# A nanobody against a carboxymuconolactone decarboxylase-like protein

The target was a bacterial carboxymuconolactone decarboxylase-like domain-containing protein.

Target sequence: MQPGAPAGDTPPPQPPWLSVIEHRDPQFADSYLAMRERILKDGAIPAKYKLLIGMVTDAIAAHPDGVRTLADNARAAGATEPEVTEAVEVGYLYGGTAALVMGANAFGG

Starting nanobody, numbered sequentially along the chain: EVQLVESGGGVVQPGGSLRLSCVASRIISSSFLLAWYRQTPGNQRDWLATIIDDDKKNYADSVKGRFTVSRDNAKNTVYLQMNSLRPEDTALYYCRDLYSDYWGQGTLVTVSS

A model of the two together, with the target as the first chain:
Amino acid sequence: MQPGAPAGDTPPPQPPWLSVIEHRDPQFADSYLAMRERILKDGAIPAKYKLLIGMVTDAIAAHPDGVRTLADNARAAGATEPEVTEAVEVGYLYGGTAALVMGANAFGG
Amino acid sequence: EVQLVESGGGVVQPGGSLRLSCVASRIISSSFLLAWYRQTPGNQRDWLATIIDDDKKNYADSVKGRFTVSRDNAKNTVYLQMNSLRPEDTALYYCRDLYSDYWGQGTLVTVSS
């Protein structure tokens, strides 16, 4: 980091929950990261849509931070606002109003 | 553990160019999903560009035509070529691996401030 960089707001190098797991079992954490990459990489389903699938899964599982993170990652991978919206709506169809409430975390902030 | 290290920041005049680098600490498949973000004090990080592979790159409207992302898989490195720099491009620039959610520490770019 260059001299004079602002303090605060520096993101942690990795998600805090992963840091906790890695401290307890670093070999397991390495395996998890390798499997995560293998699953999420661009393939028969483009990475942006795999990330939206994960977002919908998190909405149904009531994980609002995961909904926000995966929606933002999907956008960075090229997902459009209509695509994110439709994914949230699919979550509603199969997860009900509770999943829709969680899916709203994909927007705003 | 994955570590991302950005470099190449510095002070440049408006209209100038800089090339930022992001080096990953371990060899990961060529399917790295790396993105560049920037942040000014007191604001959230703004997404700038993502490289999925050599043929799949996405850019924020604010930087299209001025910034180009590329990768060198042999070096586990992603680059951000920044041209036609403006004072509003002054920020701390971060890379992020969207598969692992890891962030780099950032590299500072100052345009004639």

All structures and binding effects described here were predicted by computation, and none was measured.

## CDR3 and CDR1 along the target's helices

The first mutant combined Leu98Phe, Tyr99Trp and Asp101Tyr in the binder's CDR3, and its predicted binding was weaker. In the starting design, Leu98 rested on target Asn73, Tyr99 lay across target Glu37, Leu40 and Lys41, and Asp101 formed a salt bridge with target Arg36. The mutant could not be placed reliably, so crowding by the larger rings remained only a possible cause.

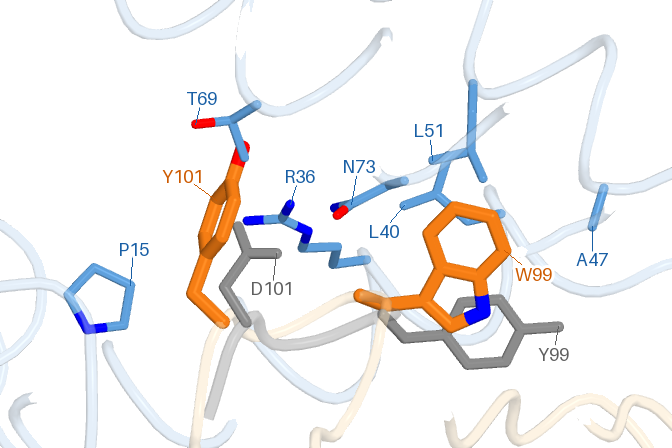
Asp101Tyr and Tyr99Trp overlaid on the parent's pose, with old side chains gray, new ones orange and target residues, including Pro15, Arg36, Leu40 and Asn73, blue. Dashes in these pictures mark polar contacts in a single prediction; the text follows the consensus of the predictions, so the two can differ.

Asp101Tyr alone left predicted binding about the same. The aspartate's salt bridge to target Arg36 and hydrogen bond to Asn73 disappeared, but the tyrosine lay against target Pro15, Trp17, Leu33 and Arg36 and hydrogen-bonded to Tyr32 and Arg36. These contacts probably compensated for the lost charge pair. With no gain, the starting design remained the parent sequence, the best so far and the basis of the next mutant.

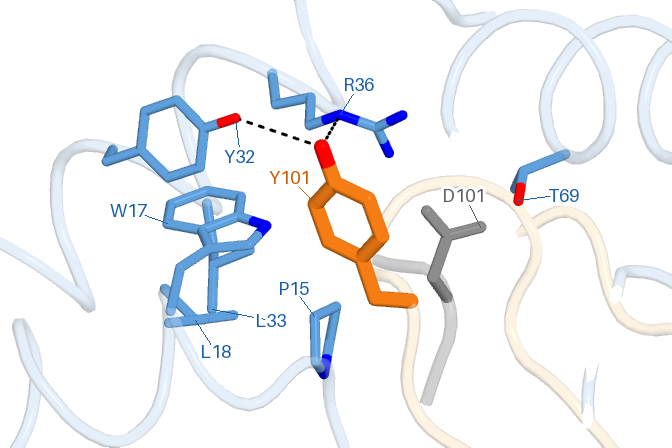
Asp101Tyr among target Pro15, Trp17, Tyr32, Leu33 and Arg36.

In CDR1, Ser31Tyr made no appreciable difference to predicted binding. Serine had only grazed target Glu37 and Lys41, and the much larger tyrosine merely brushed Glu37. Nearby, binder Ile28 gained contact with target Ala34, while binder Arg26 lost its salt bridge to target Asp30.

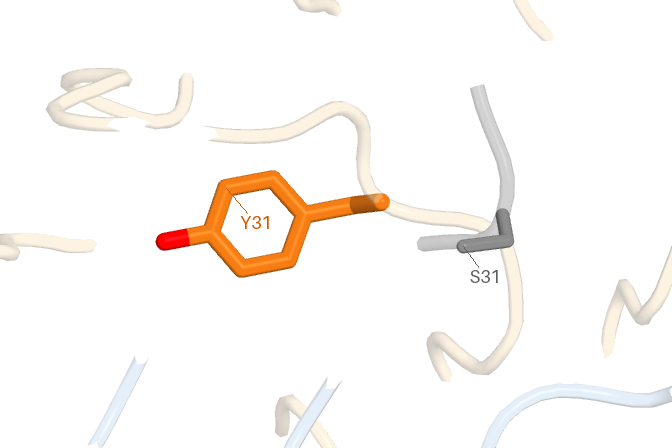
Ser31Tyr, with the old binder overlaid on the new pose and no target residue near enough to draw.

Arg26Ile, Asn58Met and Tyr102Ser, one in each CDR, together weakened predicted binding. In the parent sequence, Arg26 paired with target Asp30, Asn58 hydrogen-bonded to the backbone of target Ala77, and Tyr102 covered target Pro13, Gln14, Pro15, Leu18 and Leu33. Serine offers little to such a largely nonpolar patch, but the mutant had no dependable model, and no single mutation could be blamed.

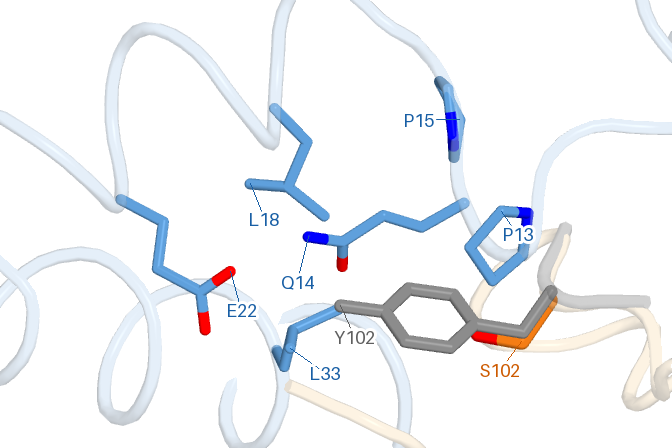
Tyr102Ser beside target Pro13, Gln14, Pro15, Leu18 and Leu33.

## CDR3 around target Arg36

With Tyr99Gln, predicted binding was essentially unchanged. Glutamine preserved the backbone hydrogen bond to target Arg36 and the packing on Glu37 and Leu40, although it no longer lay against Lys41. The aromatic ring therefore seemed dispensable.

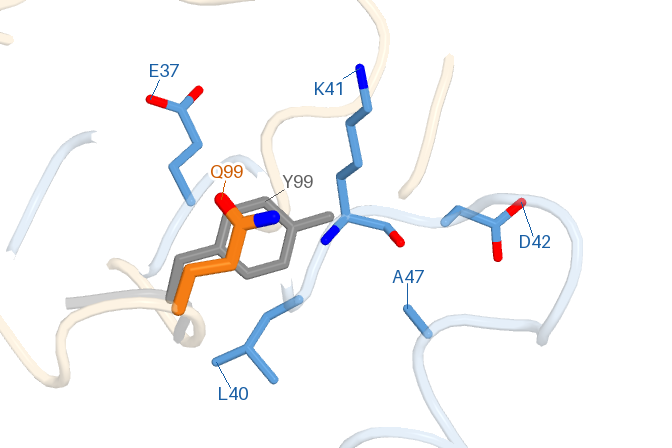
Tyr99Gln near target Glu37, Leu40 and Lys41.

Tyr99Ile strengthened predicted binding, and this mutant became the parent sequence. Isoleucine kept the backbone hydrogen bond to target Arg36 and the contacts with Glu37 and Leu40, and it packed against Arg36 in place of Lys41. The binder also shifted, bringing its own Leu33 onto target Ala47 and giving its Leu98 a backbone hydrogen bond to target Asn73. A compact, branched hydrophobe may have let the loops settle better than tyrosine or glutamine did. Binder Ser29 lost its backbone hydrogen bond to target Glu37, as it had in the neutral mutants.

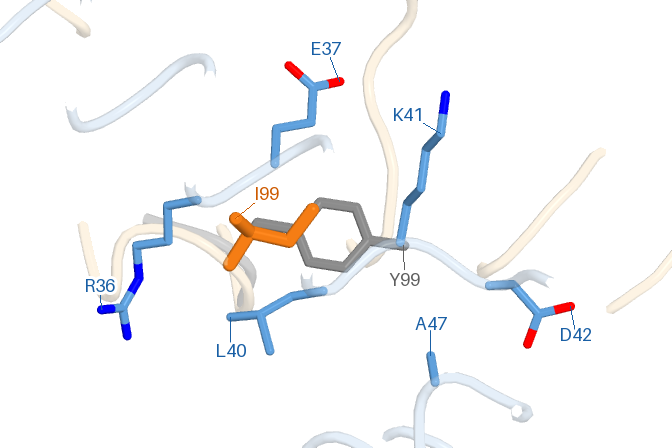
Tyr99Ile with target Arg36, Glu37, Leu40, Lys41 and Ala47.

On this new parent sequence, Asp101Gln gave weaker predicted binding. The salt bridge to target Arg36 and the hydrogen bond to Asn73 gave way to glancing contacts. Unlike the earlier tyrosine, glutamine removed the charge without supplying packing or hydrogen bonds in return, which plausibly explained the difference.

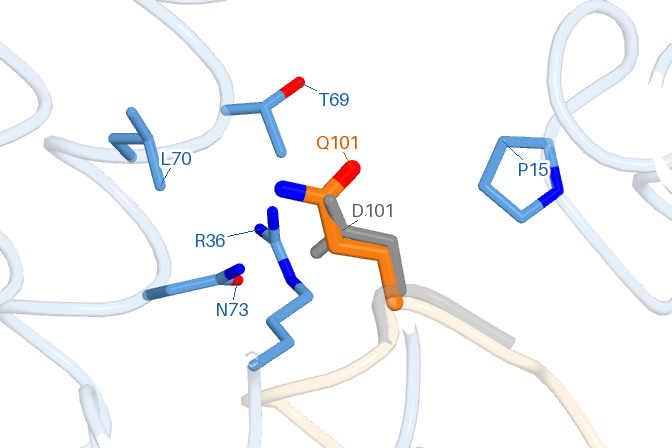
Asp101Gln near target Pro15, Arg36, Thr69 and Asn73.

## The loops facing target Asp42, Ala47 and Ala77

Predicted binding held steady with Asn58Phe in CDR2. The asparagine's hydrogen bond to the backbone of target Ala77 was replaced by a ring lying on Ala77 and Gly78. This looked like an even exchange of polar for nonpolar contact, and it was not carried forward.

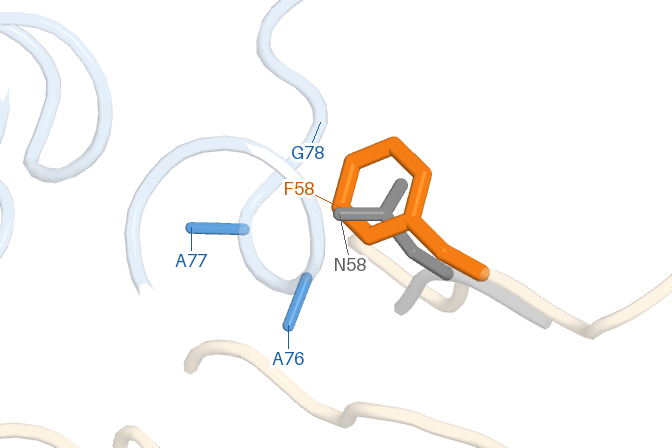
Asn58Phe beside target Ala76, Ala77 and Gly78.

A mutant carrying Arg26Lys and Phe32Asn in CDR1 and Leu98His in CDR3 was predicted to bind more weakly. Position 26 stayed at the fringe of target Asp30. Asn32 hydrogen-bonded to target Glu37 but lacked the phenylalanine's contact with Lys41, while His98 added a hydrogen bond to target Asn73 and packing on Ala76. Elsewhere, binder Leu33 moved from target Ala47 to Ala77, and binder Asp54 approached target Asp42. Charge repulsion or the cost of burying polar groups may have outweighed the new bonds.

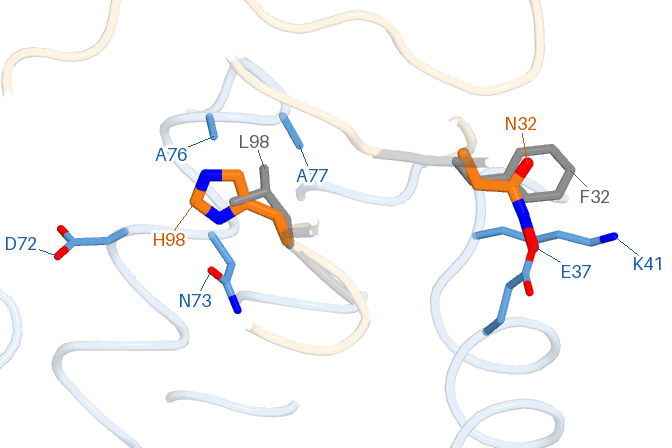
Leu98His and Phe32Asn with target Glu37, Lys41, Asn73 and Ala76.

Lys56Arg, in CDR2, made predicted binding far weaker. Arginine retained the salt bridge to target Asp42, but binder Ile52 came away from target Asp42 and Ala77, and binder Asn58 lost its hydrogen bond to Ala77. The broader guanidinium group may have unseated CDR2, even as CDR3 gained some packing. Conserving the charge was evidently not enough.

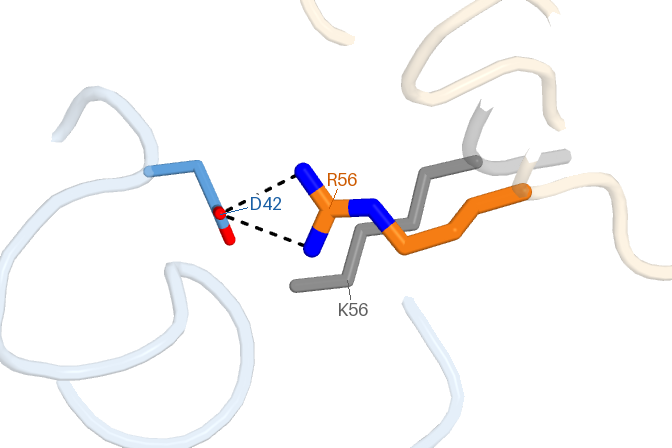
Lys56Arg opposite target Asp42.

Leu33Ala in CDR1, joined by Ile99Phe and Asp101Gly in CDR3, led to weaker predicted binding. Alanine no longer reached target Ala47, and glycine gave up the bonds to target Arg36 and Asn73. Phenylalanine extended to target Lys41 and Ala47 but stopped packing on Arg36. An uncompensated loss at position 101 would fit the glutamine result, although the mutations were not separated.

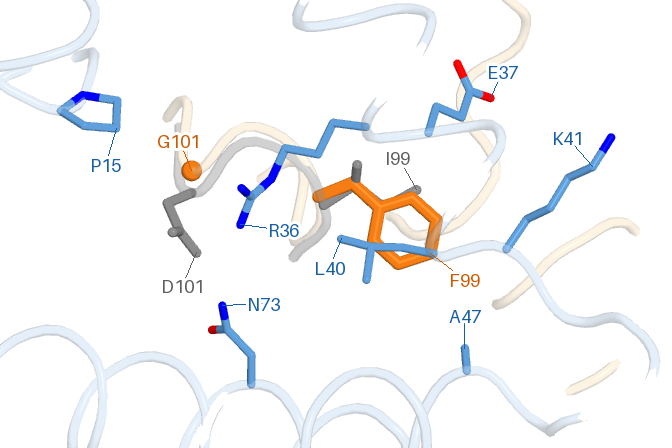
Ile99Phe and Asp101Gly with target Arg36, Leu40, Lys41, Ala47 and Asn73.

## Between the target's proline-rich loop and its helices

Asp101Glu left predicted binding neither stronger nor weaker, and the parent sequence kept aspartate. Despite its extra methylene, glutamate made the same salt bridge to target Arg36 and hydrogen bond to Asn73. The site appeared to accept a carboxylate at either length.

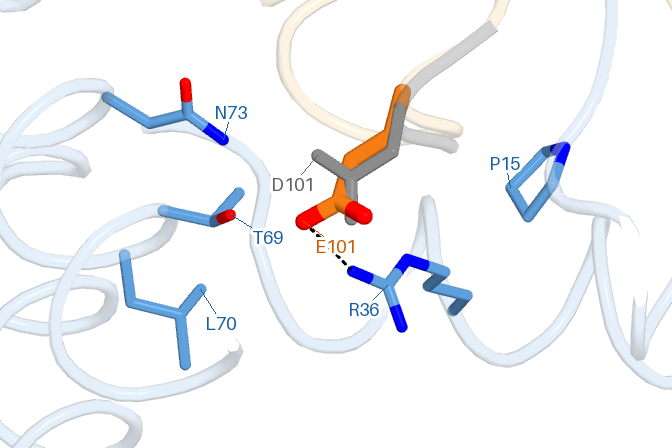
Asp101Glu near target Pro15, Arg36 and Asn73.

The combination of Asn58Val in CDR2 with Ser100Val and Tyr102Trp in CDR3 gave stronger predicted binding and became the parent sequence. Val100 packed on target Leu33, which serine had only skimmed. Val58 gave up the hydrogen bond to target Ala77, and Trp102 kept the packing and hydrogen bond at target Gln14 but not the packing on Pro15 and Leu18. The new hydrophobic contact at position 100 was a plausible source of the gain, but no mutant isolated it.

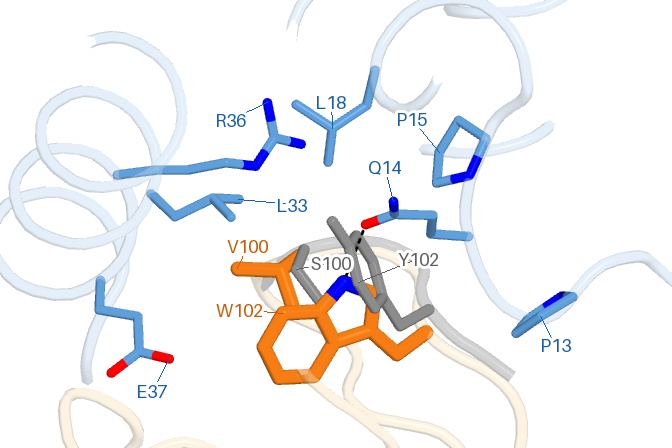
Tyr102Trp and Ser100Val with target Gln14, Pro15, Leu18 and Leu33.

When Ile99Phe, Val100Leu and Trp102Tyr were introduced together, predicted binding was far weaker. Phenylalanine kept the backbone hydrogen bond to target Arg36 and the contacts with Leu40 and Lys41, but lost the isoleucine's packing on Arg36 and Glu37. Leu100 added contact with target Arg36, and Tyr102 with target Pro13. The visible losses thus lay at position 99, though they neither proved it responsible nor fully explained so large a drop.

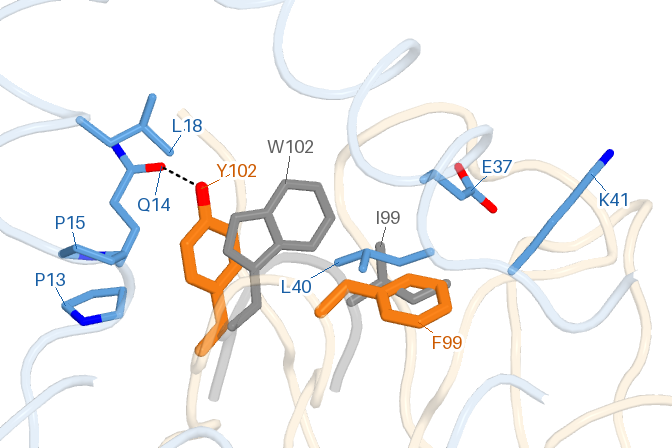
Ile99Phe and Trp102Tyr with target Pro13, Gln14, Glu37, Leu40 and Lys41.

## Around target Glu37 and Asp42

Ile52Tyr in CDR2, with Leu98Ala and Ile99Glu in CDR3, greatly weakened predicted binding. In the parent sequence, Ile52 touched target Asp42 and Ala77, Leu98 lay on target Asn73 and Ala76, and Ile99 spanned target Arg36, Glu37, Leu40 and Lys41. No trustworthy arrangement emerged for the mutant. Replacing these aliphatic side chains, and bringing a carboxylate near target Glu37, could each have contributed.

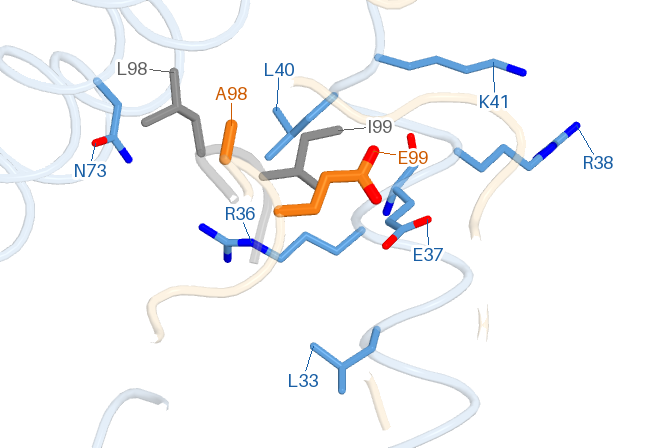
Ile99Glu and Leu98Ala overlaid on the parent's pose, near target Arg36, Glu37, Leu40, Lys41 and Asn73.

Phe32Asn and Leu33Pro in CDR1, with Val100Leu in CDR3, strengthened predicted binding and were retained. Whereas Phe32 had no stable contact in the parent sequence, Asn32 packed against target Glu37 and hydrogen-bonded to it. Pro33 stayed on target Ala47, and Leu100 reached beyond target Leu33 to Arg36 and Glu37. Backbone hydrogen bonds also formed between binder Ser29 and target Glu37 and between binder Ser31 and target Asp42, suggesting a better-seated CDR1. Binder Ile99 lost its packing on target Arg36, and binder Trp102 its hydrogen bond to target Gln14. Phe32Asn and Val100Leu had each appeared in a mutant with weaker predicted binding, so the outcome of a combination was a poor guide to its parts.

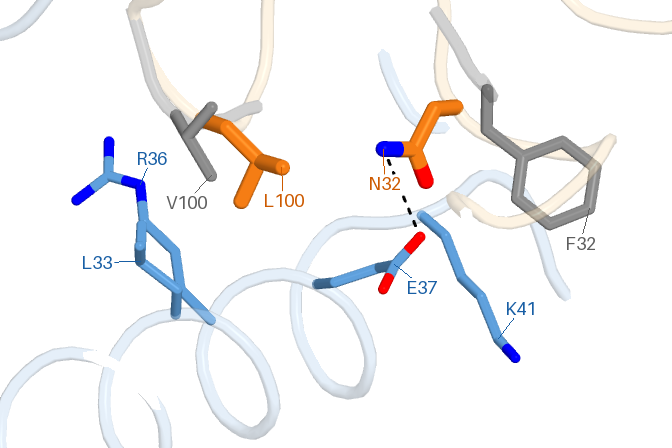
Val100Leu and Phe32Asn with target Leu33, Arg36, Glu37 and Lys41.

## The whole interface

This mutant was the best overall, with far stronger predicted binding than the starting design and a confidently modelled interface. It carried Phe32Asn, Leu33Pro, Asn58Val, Tyr99Ile, Ser100Leu and Tyr102Trp.

Final sequence: EVQLVESGGGVVQPGGSLRLSCVASRIISSSNPLAWYRQTPGNQRDWLATIIDDDKKVYADSVKGRFTVSRDNAKNTVYLQMNSLRPEDTALYYCRDLILDWWGQGTLVTVSS

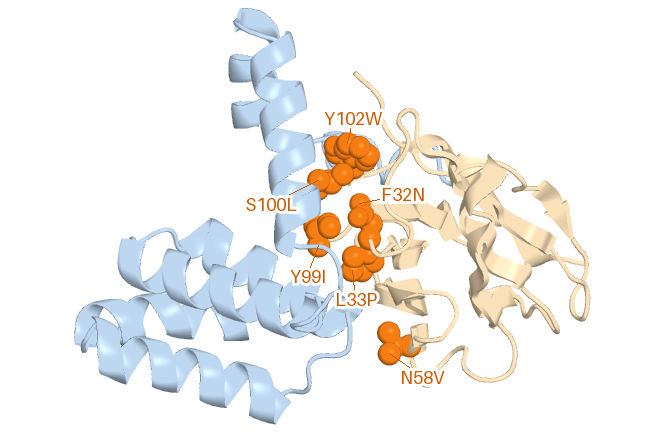
The final complex, with the target pale blue, the binder pale orange and side chains that differ from the start as orange spheres.

The predictions favored an aliphatic stretch in CDR3: Leu98 against target Asn73, Ala76 and Ala77, Ile99 against target Glu37, Leu40 and Lys41, and valine or leucine at position 100 against target Leu33. Of these, only Ile99 was supported by a single mutation. Binder position 101 needed to engage target Arg36, through either a carboxylate or a tyrosine's packing and hydrogen bonds.

In CDR1, the models favored Asn32 and Pro33 as part of a combination, with backbone bonds to target Glu37 and Asp42. In CDR2 they favored Lys56 paired with target Asp42 and Ile52 packed alongside, while position 58 was tolerant. The binder's framework residues Arg45, Tyr94 and Trp103 held the target's proline-rich loop but were never varied.

The clearest changes to avoid were arginine at binder position 56 and glutamine at 101. Phenylalanine, tryptophan or glutamate at 99, and replacements of Leu98, appeared only in combinations, all with weaker predicted binding.